Designing a minibinder against a bacterial DUF4329 protein

The surface our binder covers on this bacterial DUF4329 domain-containing protein consists of a helix with exposed hydrophobic side chains, beside strands and loops that mix nonpolar and charged residues.

Target sequence: MQDGGEADVGRQIAVLAMFGLMACASAGGAQAPKQRGSDAARSNSAAVRAAEAVVVAPEVLEGWRFLYQFITEVEFVLCLEGEQREDGVLYIDGFRLARMEEASISSVRYQPCQGPRYVGTAHNHPPVEGAGNLCYRSVPDRQSFEMDPRAIVDVVLCGEDKHLWVLKDGRTGGRGLDPE

Starting binder, three helices in 72 residues: MSKSRLRRFRKFIIEFARQQLSDDISEEMLEYVLKIIEKMKKYLKDRGVYSDEDEEKLNKIFRIYRRKRRKQ

Here is the predicted structure of the unmutated complex.
Amino acid sequence: MQDGGEADVGRQIAVLAMFGLMACASAGGAQAPKQRGSDAARSNSAAVRAAEAVVVAPEVLEGWRFLYQFITEVEFVLCLEGEQREDGVLYIDGFRLARMEEASISSVRYQPCQGPRYVGTAHNHPPVEGAGNLCYRSVPDRQSFEMDPRAIVDVVLCGEDKHLWVLKDGRTGGRGLDPE
Amino acid sequence: MSKSRLRRFRKFIIEFARQQLSDDISEEMLEYVLKIIEKMKKYLKDRGVYSDEDEEKLNKIFRIYRRKRRKQ
Repeated sequence: MQDGGEADVGRQIAVLAMFGLMACASAGGAQAPKQRGSDAARSNSAAVRAAEAVVVAPEVLEGWRFLYQFITEVEFVLCLEGEQREDGVLYIDGFRLARMEEASISSVRYQPCQGPRYVGTAHNHPPVEGAGNLCYRSVPDRQSFEMDPRAIVDVVLCGEDKHLWVLKDGRTGGRGLDPE
Repeated sequence: MSKSRLRRFRKFIIEFARQQLSDDISEEMLEYVLKIIEKMKKYLKDRGVYSDEDEEKLNKIFRIYRRKRRKQ
């Protein structure tokens, strides 16, 4: 068998070591006006049948856990890979680490994500002593997502086994999302 | 702390280094990336699951990076 993931690399978490051009501008949009994000999706789904969810492959969840555990001093960004199926379910089956240009505990600039399987980004909120719930989205986070026409999902990694995802229609979900 | 998780973490470190070390990485980010790699390596070394083969894979990545950087 070919190993090192070469034969199925495109189906792995790999590495499309790419530069994009768009997300850097989105990161700069931190000066943009504040906006509310998710309430509209509730009203849209009132008459609609049960909508799909986001399904995250186990290998992806494990990678998110590793990164969250070991990158604790800055925010980082993952370029998520997957596909949205005919029934509306988004399957996230891979990710690539974005090429970070600058990062701090509360912000990150990175090369825009590229590629035909790109479905959105994930970023972390590092643990802060005394902080409560980290599973939230800042105004710049919401604006960056809204400005990226290729993104289907926005993910916040907020604990070793916790994340929040949001779709363009405002639906939300995740793992470990209780008020503790 | 399972052994299978540690083996997957080992492979992850190589992928992280390959992804982040490029000829256009800023000096600030380079220092941070190297610090992260060393933290991850030490974690595996302390647990006996970091081999000479893993080190060689990382050294190859560093050599490619250094070669590209000399063009500046």

At the outset, the binder's first helix lays F9, F12 and F16 against target F66, F95 and L97, respectively. The following loop meets target R99 and E101, and the second helix covers target F70, I71, V74 and M100 through E102. All the structures and binding effects we discuss are computed, and none is measured.

What happens with R8→K, where the first-helix arginine has no lasting contact with the target? The variant ranks about the same, so the starting design remains the current lead. Lysine also stays unengaged, which may explain why the swap matters so little.

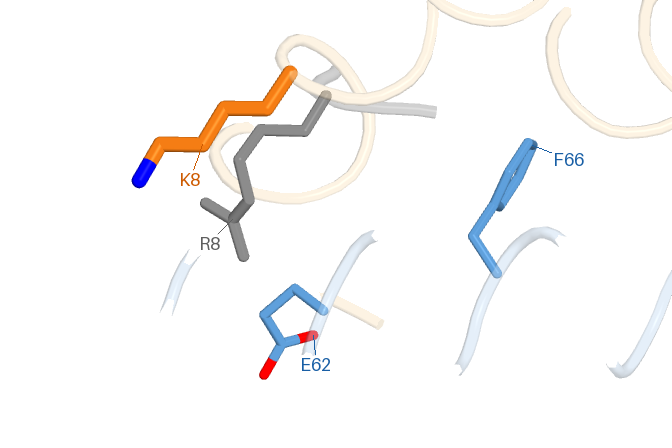
R8→K near target E62 and F66, with the old side chain gray, the new one orange and target residues blue. Each close-up shows one of several predicted models, with close polar atoms joined by dashes; some don't hold up in repeat predictions, and the text doesn't count them.

What if the second helix takes M29→L, L30→A and K39→R, where M29 lies against target M100, E101 and E102, L30 has no steady partner, and K39 grazes target F70 and T72? Predicted affinity increases, and this becomes the current lead. In a shifted pose, L29 meets target M100, E102 and A103, while R39 rests on target F70 and forms a salt bridge with E73. Both packing and charge pairing may help, but we cannot separate them.

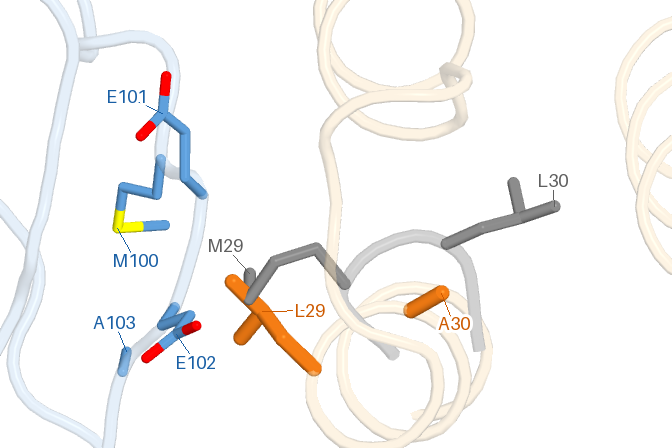
M29→L and L30→A, with target M100 through A103.

Does adding a hydroxyl through F9→Y matter, given that the ring sits on target G63 and F66? The ranking hardly moves, and we keep F9. Tyrosine retains target F66 and hydrogen bonds to the backbone of E62, perhaps only repaying the cost of taking its hydroxyl out of water.

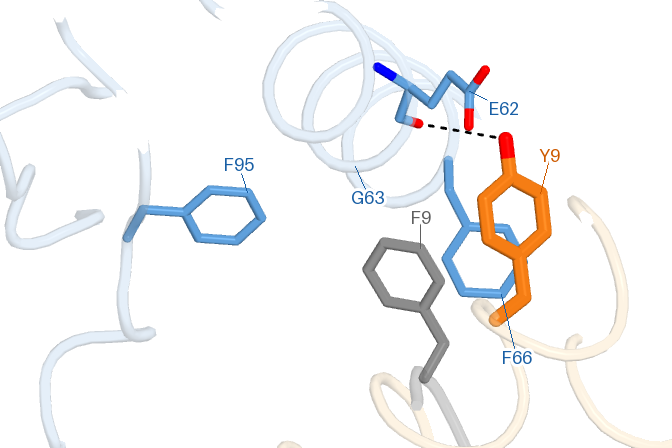
F9→Y, with target E62, G63 and F66.

One turn along, what does F12→L do to a position touching target L67, R96 and L97? Predicted affinity increases greatly, and the mutation joins the current lead. Leucine nestles against target F66, L67 and F95, and binder F16 gains target I71, although the R39 salt bridge is lost. The smaller, branched side chain probably fits this hydrophobic patch better than a flat ring.

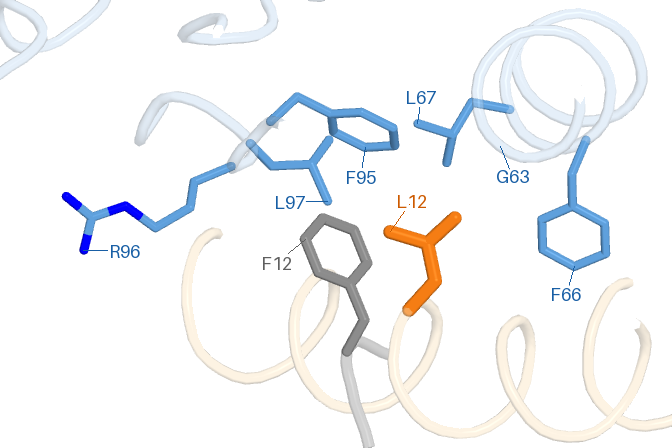
F12→L among target F66, L67, F95 and L97.

How about Y50→W in a binder loop with F62→Y and R67→E in its third helix, none of which steadily touches the target? The variant ranks level with the current lead and is set aside. All three new residues stay off the interface, the likely reason for the tie.

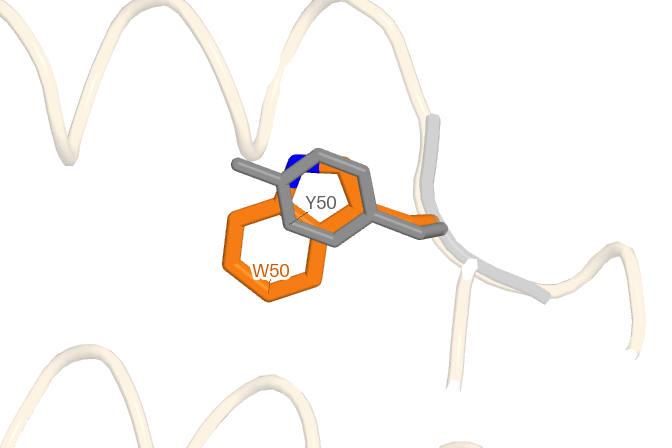
Y50→W, with no target residue close enough to draw.

Binder F9 touches target E62 and F66, L12 sits in its hydrophobic patch, L29 meets target V74, M100, E102 and A103, and Y43 covers target F66 and F70. What follows from F9→H, L12→W, L29→W and Y43→F together? The set is predicted to destabilize the complex severely, and is dropped. All four still reach the target, but the pose moves and binder F16 loses target I71 and L97. The bulky tryptophans may force that movement, though neither is tested alone.

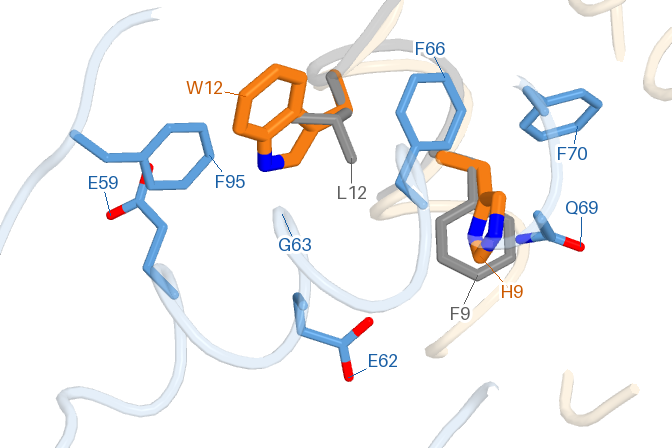
L12→W and F9→H near target F66, Q69 and F95, with the old binder laid onto the new pose.

In the current lead, binder R8 touches target E59 and forms a salt bridge with E62, so what would you expect of R8→L? Predicted affinity is essentially unchanged, and arginine stays. Leucine leans on target E62 instead, suggesting that this salt bridge contributes little.

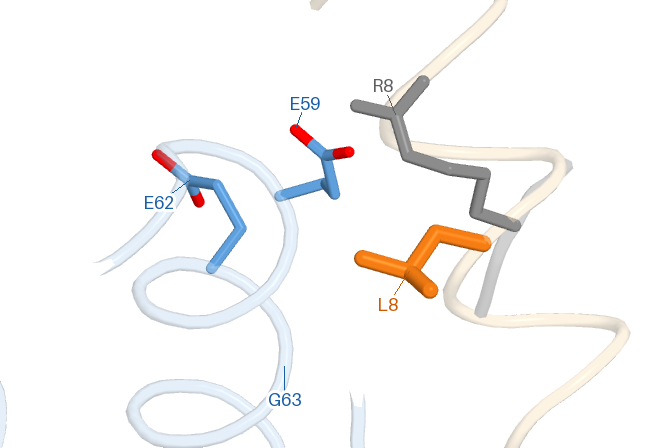
R8→L beside target E59, E62 and G63.

What does S22→P do in the loop, where serine rests against target R99? It ranks far worse and is discarded. Proline finds no steady contact, binder S26 loses its backbone hydrogen bond to target E101, and binder L29 leaves target V74 and M100. In this sequence, proline's constrained backbone may disturb the loop and the helix after it.

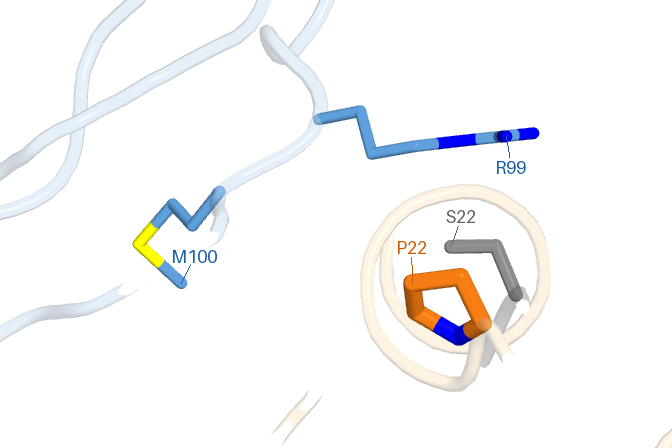
S22→P, with target R99 and M100.

Binder L12 contacts target F66, L67 and F95, and binder I13 also meets F66. In the loop, D24 lies near the like-charged target E101, and I25 brushes target M100 and E101. Where do L12→F, I13→A, D24→E and I25→M take us? Predicted affinity decreases sharply, and none is kept. F12 occupies the same patch, A13 loses contact, E24 hydrogen bonds to target Q111, and M25 remains marginal. Undoing the earlier leucine gain probably explains part of the drop.

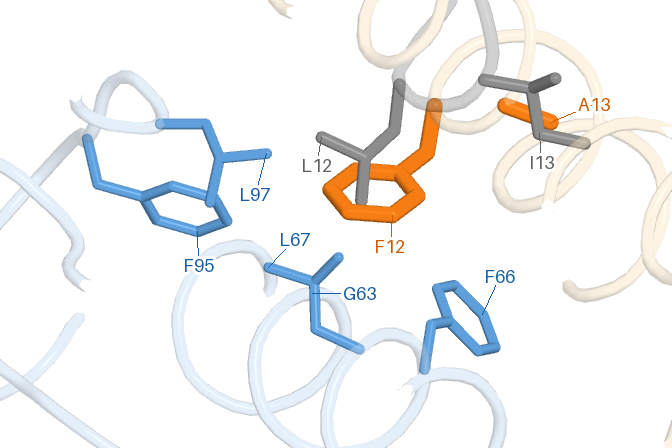
L12→F and I13→A, with target F66, L67 and F95.

Binder Q19 hydrogen bonds to target L97 and R99, Q20 to the backbone of target A98 and M100, and R39 lies on target F70. How do Q19→Y, Q20→N and R39→F fare? The combination is computed to be highly unfavorable, so the current lead stands. Y19 lies along target L97 through R99 and F39 keeps target F70, but N20 scarcely reaches the target. Asparagine, one carbon shorter, may be unable to span the gap.

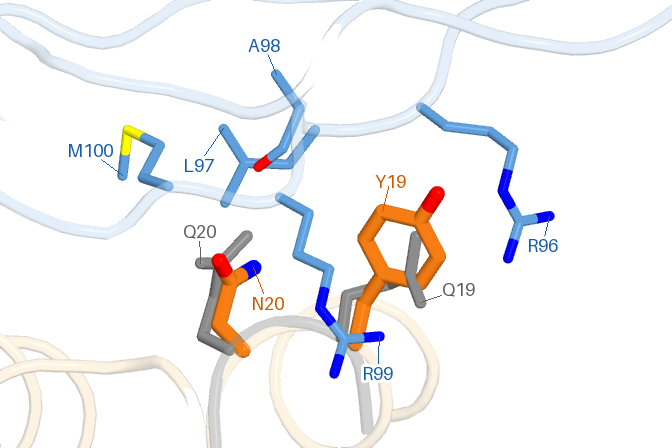
Q20→N and Q19→Y along target R96 through M100, with the old binder laid onto the new pose.

Binder Y32 lies on target E73 and V74 and hydrogen bonds to the backbone of T72 and E73, while binder Y50 and E56 lack steady partners. With Q19 still bonded to target L97 and R99, what comes of Q19→V, Y32→I, Y50→W and E56→K? They are predicted to stabilize the complex, and all four enter the current lead. V19 rests on target L97 and R99, I32 on target E73 and V74, and binder R39 gains a hydrogen bond to the backbone of target F70. Compact nonpolar side chains may seat the helices better, though no single mutation can take the credit.

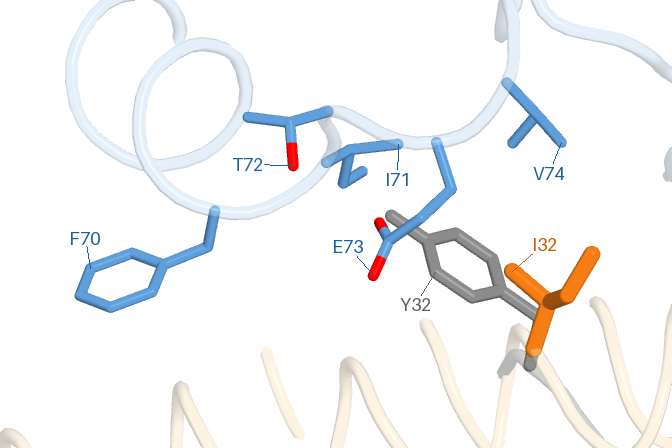
Y32→I beside target F70 through V74.

Does reversing a charge with K68→E matter, at a third-helix position with no lasting target contact? Predicted affinity holds steady, and lysine stays. The glutamate is equally unengaged, presumably too distant to count.

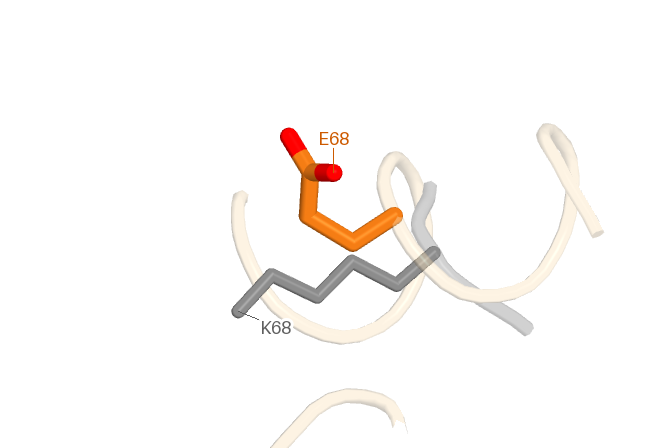
K68→E, with no target residue near enough to show.

Binder E15 touches target L97, I32 meets target E73 and V74, R39 engages target F70 and E73, and Y43 covers target F66 and F70. What about E15→S, I32→F, R39→Q and Y43→I? This variant ranks far worse and is dropped. Its placement on the target is too uncertain for contacts to explain the loss.

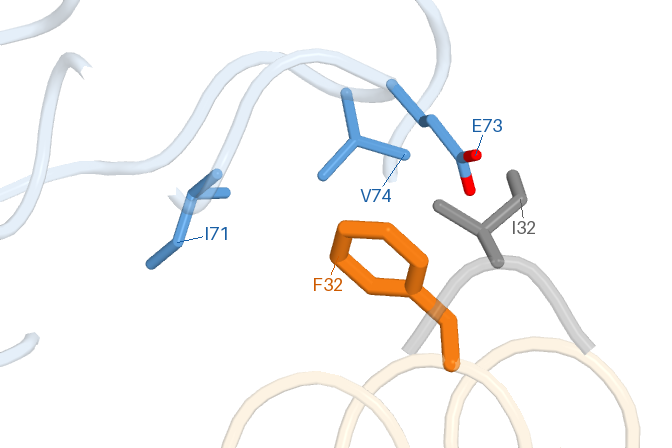
I32→F, with target I71, E73 and V74.

Binder R5 forms a salt bridge with target E62, so how does R5→Q fare? It is computed to be neutral, and we keep arginine. Glutamine still lies against target E62, again suggesting that charge pairing there is dispensable.

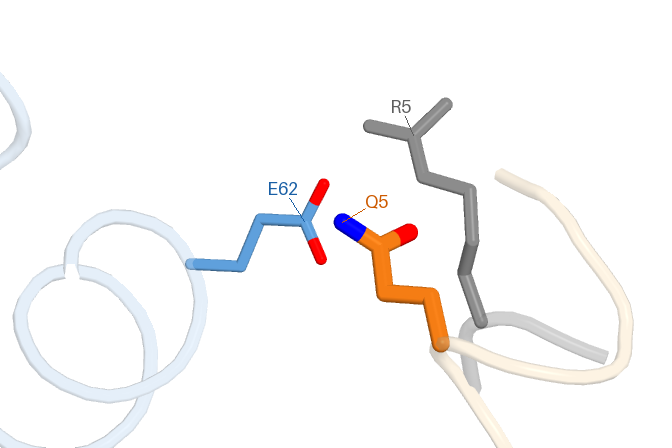
R5→Q beside target E62.

What of E15→I, Q20→E, D24→Y and I32→K, replacing residues that respectively touch target L97, bond to the backbone of A98 and M100, approach E101, and cover E73 and V74? The ranking is about the same, and the current lead stays. E20 keeps the hydrogen bond to target M100 and Y24 settles on target R99 and Q111, while I15 and K32 only skim the surface. Gains and losses may cancel.

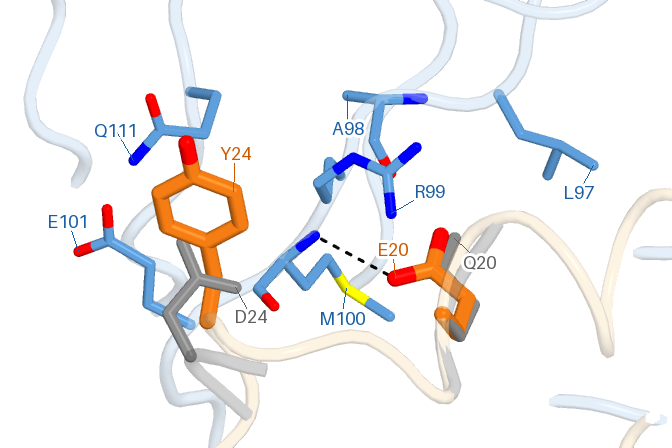
Q20→E and D24→Y near target R99, M100 and Q111, with the old binder laid onto the new pose.

Binder M1 has no steady partner, Q20 bonds to the backbone of target A98 and M100, and I36 rests on target I71 and E73. What do M1→Q, Q20→Y and I36→S bring? Predicted affinity decreases, and we leave them behind. In a shifted pose, Q1 stays free, Y20 meets target F76 and M100 and bonds to the backbone of E75, and S36 hardly reaches target F70 and I71. Losing glutamine's bonds or isoleucine's packing could be responsible.

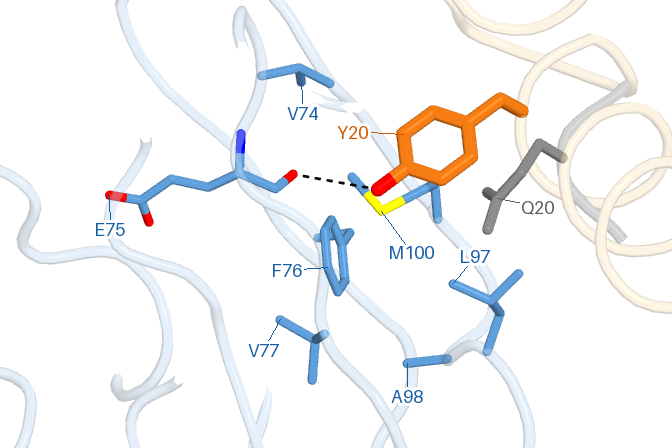
Q20→Y, with target E75, F76, A98 and M100.

With serine still against target R99, what does S22→P do in the current lead? Predicted affinity is about unchanged, and serine stays. Proline now keeps target R99, although binder L29 loses target M100. Its cost apparently depends on the surrounding sequence, perhaps on nearby V19.

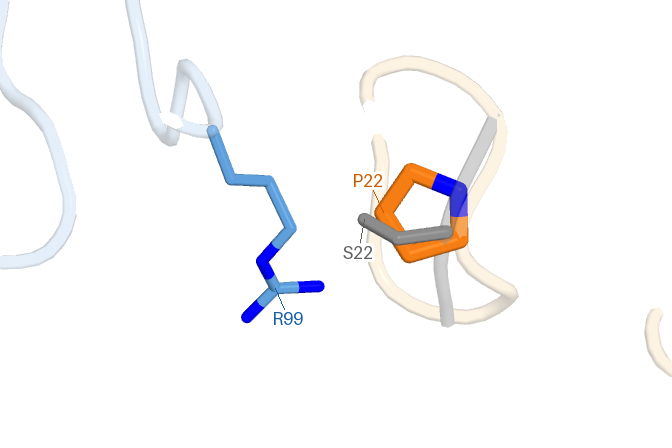
S22→P beside target R99.

The best design therefore carries F12→L, Q19→V, M29→L, L30→A, Y32→I, K39→R, Y50→W and E56→K. It ranks far better than the start, with a confidently predicted interface.

Final sequence: MSKSRLRRFRKLIIEFARVQLSDDISEELAEIVLKIIERMKKYLKDRGVWSDEDEKKLNKIFRIYRRKRRKQ

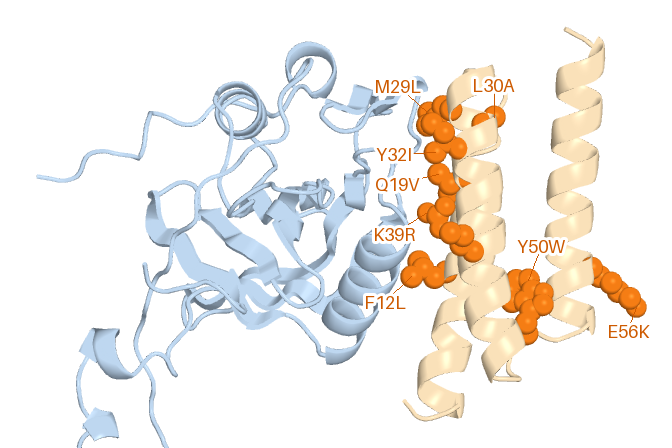
The final complex, with the target pale blue, the binder pale orange and side chains that differ from the start as orange spheres.

What does this target want from a binder? The predictions favor well-fitted hydrophobic side chains on two helices. The clearest case is leucine at binder position 12, against target L67 and F95, flanked by rings at 9, on target F66, and 16, on target I71 and L97. Judged only in groups, aliphatic residues suit positions 19, 29, 32 and 36, glutamine at 20 reaches the backbone of target A98 and M100, arginine at 39 engages target F70 and E73, and tyrosine at 43 covers target F66 and F70.

Individual salt bridges to target E62 and mutations away from the interface appear to matter little. The predictions disfavor large rings at binder position 12, combinations that pull position 20 off its backbone partners, and, in some sequences, proline at 22.